# Variants of a minibinder against LSm3

The target is U6 snRNA-associated Sm-like protein LSm3.

Target sequence: MADDADQQQTTNTVEEPLDLIRLSLDERIYVKMRNDRELRGRLHAYDQHLNMILGDVEETVTTIEIDEETYEEIYKSTKRNIPMLFVRGDGVVLVAPPLRVG

Starting binder sequence: SELEAAERVFDENISILKELAKKSPKFRKDILDTIAYFRKFADGASAKDLKKVTAFLFVMVYKLANQ

Structure prediction before any mutation:
């Protein structure tokens, strides 16, 4: 009842960590790709390699340019909306809940 | 407390990511960015929210350990 001695919070299942993503099906998630491409979309489907189908996606792509006179980095971002997007798992850096914006 | 236990599990997994970053120069930037994102989410989070985000941490540790 109140005795949790058999289960520790620091000990999680090791069977299928990717099954934990199942809890985010039909919810918005944050996905960062290797090429500074960030995605926020509804998770429709995924597999064990993190291939995913996202819906209602907001994509942000950031590029870095070097000012040839000052050698400062200049960051430029482009946003677009994509109704449905297939994500290749081999390019995924991060999958997480989206940060809340107030 | 429940919050302290959740914070400990979160921190343990962050430490695993830090060790992976030391061993993986090729992926170090990606791992450090990942840590920064999770820490930003965890800032001020409840025990329930920490447990949720820690599930994503397990997924990322698993993915990176298998590369």
């Amino acid at each position: 009842m109140a005795d949790d001695a058999d289960q520790q919070q620091t000990t999680n299942t090791v069977e299928e960590p990717l099954d934990l993503i199942r809890l985010s099906l039909d919810e918005r998630i944050y996905v960062k790709m290797r090429n500074d491409r960030e995605l926020r979309g509804r998770l429709h489907a995924y597999d064990q390699h993190l291939n995913m189908i996202l819906g209602d996606v907001e994509e942000t792509v950031t590029t870095i340019e070097i000012d040839e006179e000052t050698y400062e980095e200049i960051y430029k971002s482009t946003k677009r909306n994509i109704p449905m997007l297939f994500v290749r798992g081999d390019g995924v850096v991060l999958v997480a809940p989206p940060l809340r914006v107030g | 407390s429940e919050l302290e236990a959740a914070e400990r599990v979160f921190d343990e997994n962050i430490s695993i990511l830090k060790e992976l970053a030391k061993k993986s120069p090729k992926f170090r930037k990606d791992i450090l960015d990942t840590i920064a994102y999770f820490r930003k989410f965890a800032d001020g989070a409840s025990a329930k929210d920490l447990k949720k985000v820690t599930a994503f941490l397990f997924v990322m540790v698993y993915k990176l350990a298998n590369q």

All structures and binding changes here come from a computational model that scores predicted interfaces, and none is measured.

## 1. D43K

The mutation reverses the charge of binder loop residue D43, which has no consistent contact with the target. Predicted binding is unchanged, and the starting design remains the incumbent, the best design so far. K43 finds no partner either, which probably explains why its charge matters so little.

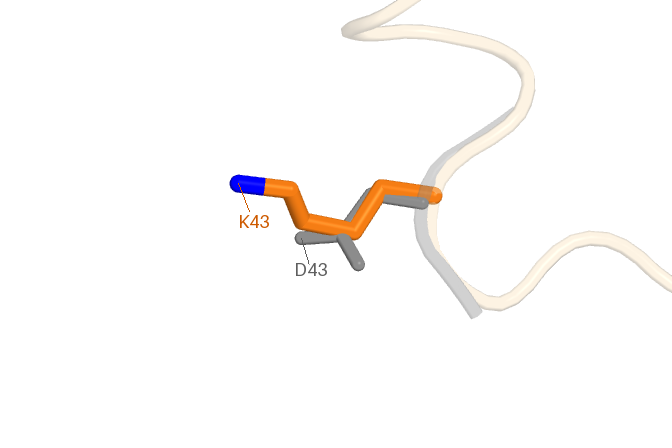
Close-up of D43K, with the old side chain gray and the new one orange; target residues, otherwise blue, are too distant to be drawn. The close-ups each come from a single predicted structure, whose polar contacts are dashed; the description keeps to bonds found in a majority of the models.

## 2. A55L and V59E

Both positions lie on binder helix 3, where A55 rests against target L20 and V59 against target L18 and I21. The variant is far less likely to bind, by the model, and is set aside.

No reliable placement on the target emerges. A charged glutamate is probably costly to bury among these hydrophobic residues, and the larger leucine may crowd target L20, but the two effects cannot be separated.

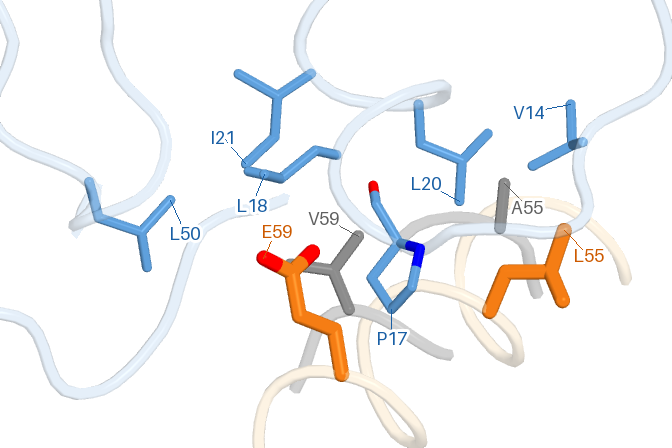
V59E and A55L with target residues including L18, L20 and I21.

## 3. T34M

T34, on binder helix 2, only grazes V93 and L94 on a target strand. With methionine, predicted binding is improved, and this variant becomes the incumbent.

M34 touches the same pair just as lightly, while binder K63 loses its hydrogen bond to the backbone of target V92. A nonpolar side chain may suit these neighbors, but the contacts do not explain the gain.

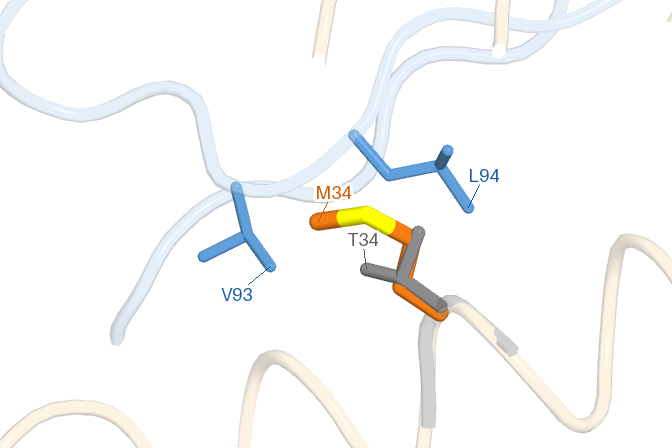
T34M beside target V93 and L94.

## 4. L64Y

Tyrosine replaces L64, a residue on binder helix 3 that makes no lasting contact with the target. The mutation is predicted to stabilize the complex and is carried forward with M34.

Y64 forms a hydrogen bond to the backbone of target V93, although binder K63 no longer lies against target L50. Tyrosine's length and hydroxyl probably let it reach a polar group on the strand that leucine cannot use.

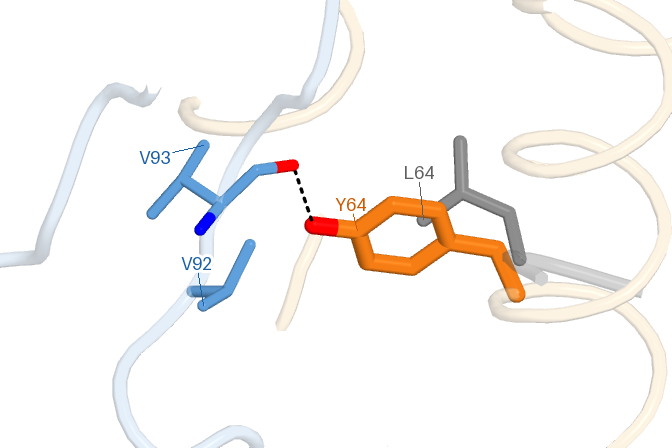
L64Y beside target V92 and V93.

## 5. F41A and D49Y

F41, on binder helix 2, lies against target P97, P98 and L99, and its backbone hydrogen-bonds to target R100. D49, on binder helix 3, only brushes that arginine. Predicted binding is stronger, so both mutations join the incumbent.

A41 gives up the ring's packing but keeps the backbone bond. Y49 rests against target R100 and hydrogen-bonds to the backbone of target P98. Elsewhere, binder D30 loses its salt bridge to target R34, and binder V53 loses contact with target P97. The tyrosine may more than repay these losses, perhaps using room that alanine frees, though neither mutation is tested alone.

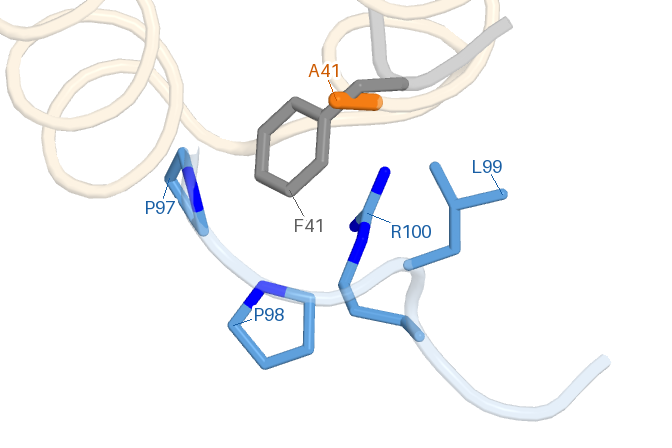
F41A with target P97, P98, L99 and R100.

## 6. M34Y, F56H and M60L

In the incumbent, M34 on helix 2 now sits against target L94. On binder helix 3, F56 touches target S24, V95, A96 and P97, and M60 touches target L94 and V95. The variant is far inferior by the score, and the incumbent stands.

Y34 and L60 both touch target L94, but L60 does not reach target V95. H56 has plenty of neighbors, including target I21 and I29, and hydrogen-bonds to target S24 and the V95 backbone. Binder K63 and Y64, however, lose their bonds to the target backbone. Those losses, or the cost of burying a polar histidine in a largely hydrophobic site, may be responsible, but no single mutation can be blamed.

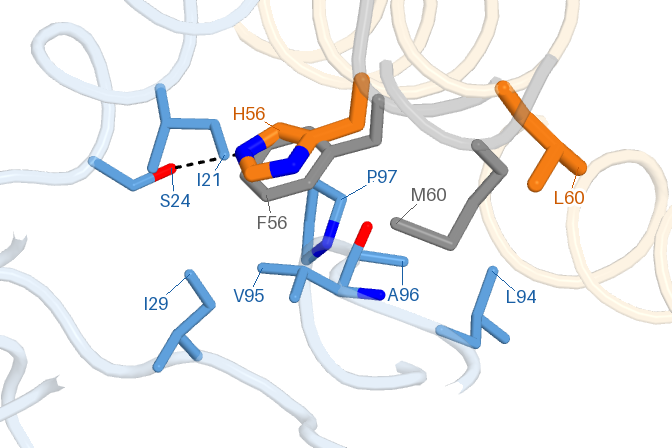
F56H and M60L among target residues including I21, S24, L94 and V95.

## 7. Y37F and A41L

Y37, on binder helix 2, nestles among target Y30, L94, A96 and L99 and hydrogen-bonds to the target backbone at P97 and L99. A turn away, binder A41 bonds through its backbone to target R100. Predicted binding is reduced, and neither mutation is kept.

F37 still touches target Y30, L94 and A96 but loses both hydrogen bonds and its contact with target L99. L41 meets target P97 and L99, without the bond to R100. The added nonpolar contact probably cannot make up for the lost polar links to this target loop.

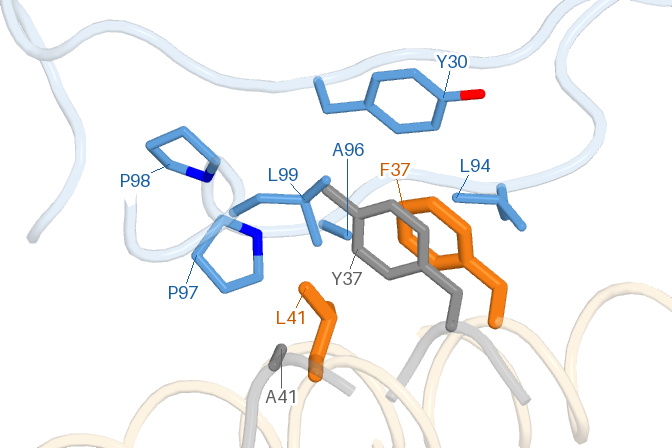
Y37F and A41L with target Y30, L94 and A96 through L99.

## 8. D43K

This charge reversal now falls on an incumbent in which the backbone of loop residue D43 hydrogen-bonds to target R100. The score is essentially level, so aspartate stays.

K43 makes the same bond, and binder D30 regains its salt bridge to target R34. Because position 43 acts through its backbone, the side chain probably matters little.

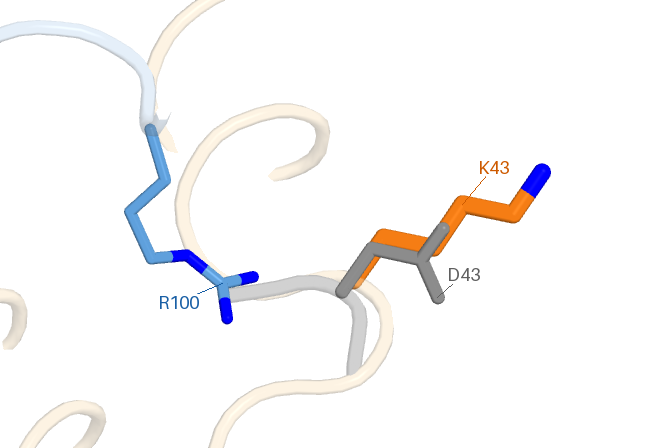
D43K beside target R100.

## 9. Y62Q

Y62, on binder helix 3, leans on P17 in the target's helix. Glutamine leaves predicted binding unchanged and is not adopted. Q62 makes no persistent contact, suggesting that the ring's contact with the proline contributes little.

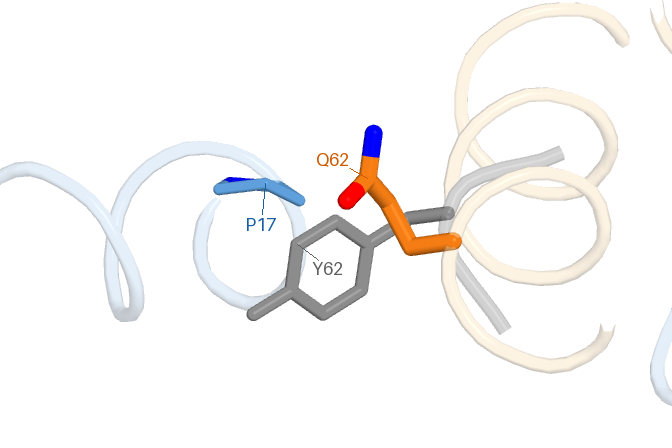
Y62Q beside target P17.

## 10. K52R and K63A

Two lysines on binder helix 3 change: K52, which forms a salt bridge with target E27, and K63, which hydrogen-bonds to the backbone of target V92. Together the mutations are predicted to destabilize the complex, and both are dropped.

R52 hydrogen-bonds to target S24 in place of the salt bridge, A63 has no regular partner, and binder F58 loses contact with target L20. Alanine's inability to reach the target backbone is a plausible cause, though the arginine may also contribute.

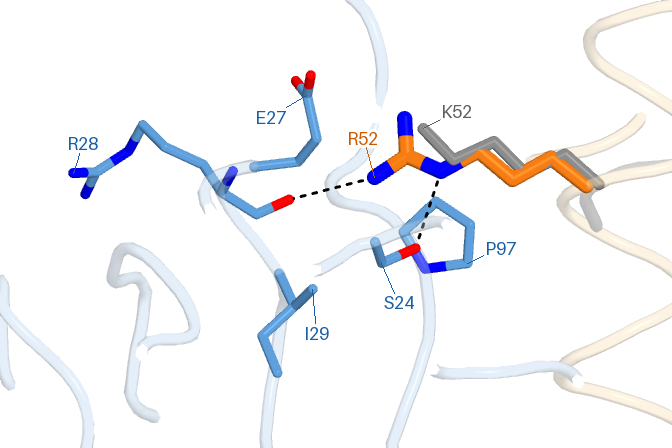
K52R with target residues including S24, E27 and P97.

## 11. Y37E and F58W

Y37 on binder helix 2 supplies ring packing and hydrogen bonds to the backbone of target P97 and L99, while F58 on helix 3 touches target P17 and L20. Predicted binding is much weaker, leaving the incumbent in place.

The model cannot settle on a bound arrangement. Putting a charge where the tyrosine ring meets nonpolar residues is a likely cause, although the bulkier tryptophan could also interfere.

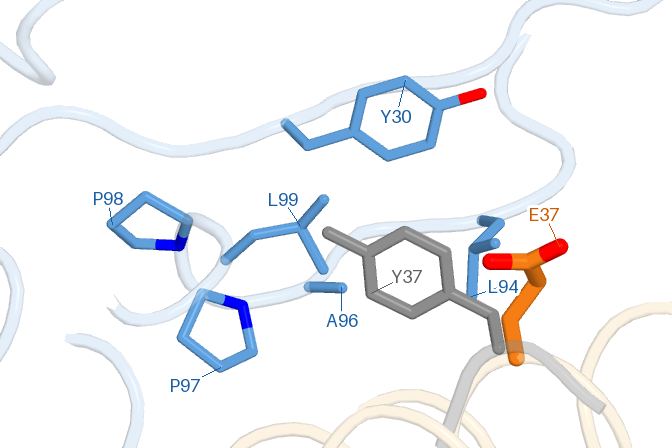
Y37E with target residues including Y30, L94, A96 and L99.

## 12. A45E

A45, in a binder loop, makes only glancing contact with target R100. By the model, the variant is about as likely to bind as the incumbent, and it is not retained.

E45 lies against target R100 and forms a salt bridge with it, but binder D43 loses its backbone bond to that arginine. One interaction may simply replace the other, and exposed salt bridges often add little because water competes for both charges.

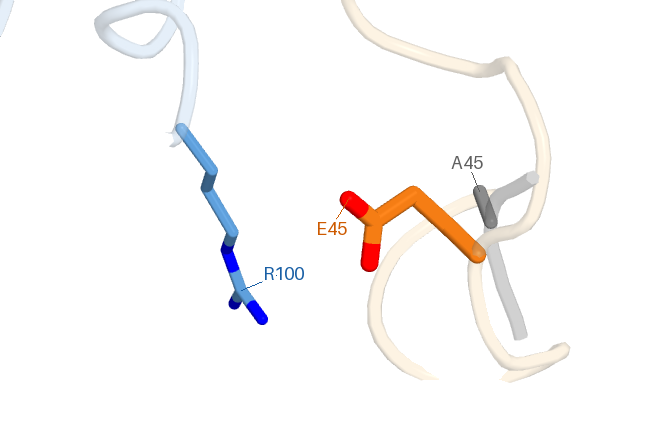
A45E beside target R100.

## 13. Y37E

Here the only residue replaced is binder Y37, which touches target Y30, L94, A96 and L99 and bonds to the backbone of the target loop. Predicted binding is sharply reduced, and tyrosine stays.

Again there is no dependable model of the complex, so Y37E is enough to cause a large loss without F58W. Glutamate lacks the ring and, when charged, cannot donate a hydrogen bond, which probably makes it a poor match on both counts.

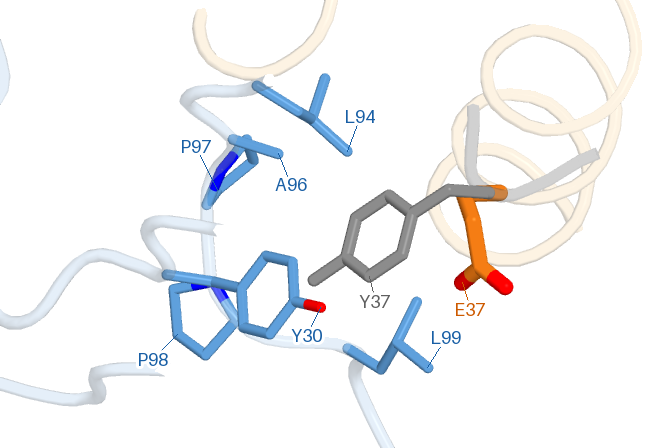
Y37E with target Y30, L94, A96, P97, P98 and L99.

## 14. Y37F, K63R and Y64F

All three binder residues hydrogen-bond to the target backbone: Y37 on helix 2 to P97 and L99, and K63 and Y64 on helix 3 to V92 and V93, respectively. By the score, the variant is greatly inferior, and it is discarded.

F37 keeps its packing but no hydrogen bonds, and F64 only skims target V93. R63 touches target L50 and bonds to the backbone of target G89 and V92. Removing both tyrosine hydroxyls is the likeliest explanation, consistent with variants 4 and 7, though this combination isolates neither.

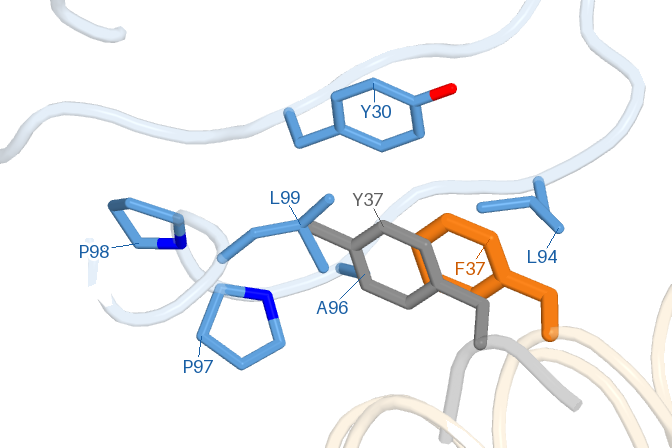
Y37F with target residues including Y30, L94, P97 and L99.

## 15. M34T, K52N and F58I

On binder helix 2, M34, which touches target L94, reverts to threonine. On helix 3, K52 pairs with target E27, and F58 covers target P17 and L20. The variant is superior by the score and becomes the incumbent with all three mutations.

T34 still touches target L94, I58 keeps only target L20, and N52 just grazes target S24 and P97. Elsewhere, binder Y49 and V53 gain contact with target P97, and binder Y62 with target L18, while binder F38 parts from target L94. The smaller side chains may let the helices settle more favorably, but the credit cannot be divided. Neither the methionine nor the salt bridge appears essential.

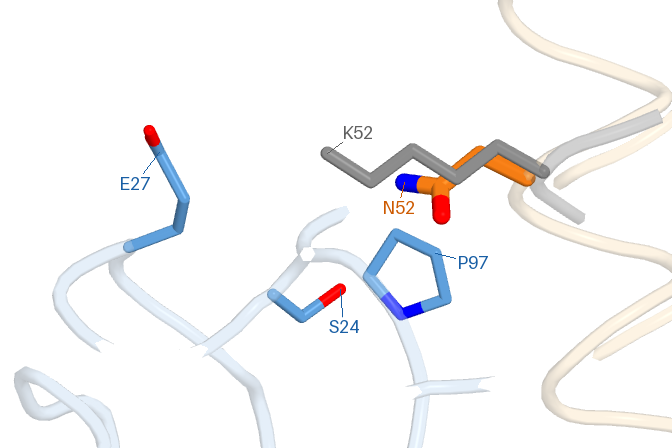
K52N with target S24, E27 and P97.

## 16. K63R

K63, on binder helix 3, still hydrogen-bonds to the backbone of target V92. With arginine, predicted binding is about the same, so the incumbent keeps lysine.

R63 preserves that bond, adds one to the backbone of target G89 and touches target L50 and V92. It also sits near the positive charge of target R34, and repulsion may cancel the gains. This result suggests that the large loss in variant 14 owes more to its tyrosine mutations.

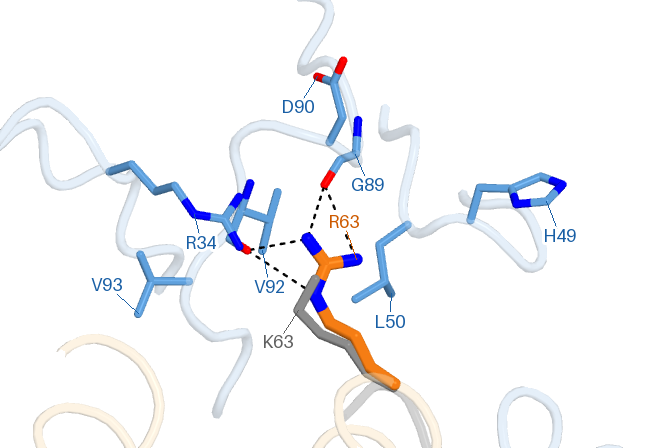
K63R among target residues including R34, L50, G89 and V92.

## The final design and what the target favors

The best design overall is variant 15, whose predicted binding is far stronger than that of the starting design and whose interface is modelled with confidence. It carries F41A, D49Y, K52N, F58I and L64Y, with position 34 back at threonine.

Final binder sequence: SELEAAERVFDENISILKELAKKSPKFRKDILDTIAYFRKAADGASAKYLKNVTAFLIVMVYKYANQ

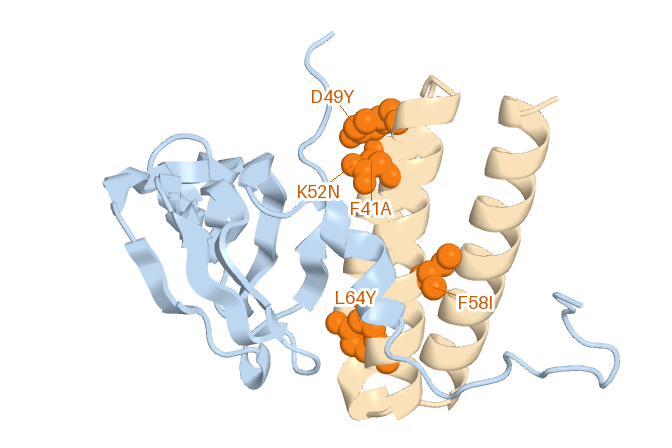
The whole final complex, with the target pale blue, the binder pale orange and side chains that differ from the start as orange spheres.

The predictions favor a binder that covers the target's hydrophobic surface while hydrogen-bonding to its backbone from V92 to L99. Tyrosine suits this role at binder positions 37 and 64, and at 49 when paired with alanine at 41. At binder position 63, a long hydrogen-bond donor fits, with lysine and arginine about equal.

Nonpolar side chains supply much of the remaining interface. Binder F56 bridges the target's helix and strands, M60 lies on target L94 and V95, and binder A55, I58 and V59 meet the patch formed by target L18, L20 and I21. Binder D30 and D33 form salt bridges with target R34 and K32, though no variant tests them. Binder positions 43, 45 and 62 tolerate the substitutions tried, and compact side chains at 34, 52 and 58 do well together.

The predictions most clearly disfavor glutamate at binder position 37. Combined mutations also argue, less directly, against removing the hydroxyls at 37 and 64, shortening 63 to alanine, or placing polar or charged groups at 56 and 59. Extra contacts alone do not ensure stronger predicted binding, particularly when they displace a backbone hydrogen bond or bring like charges together.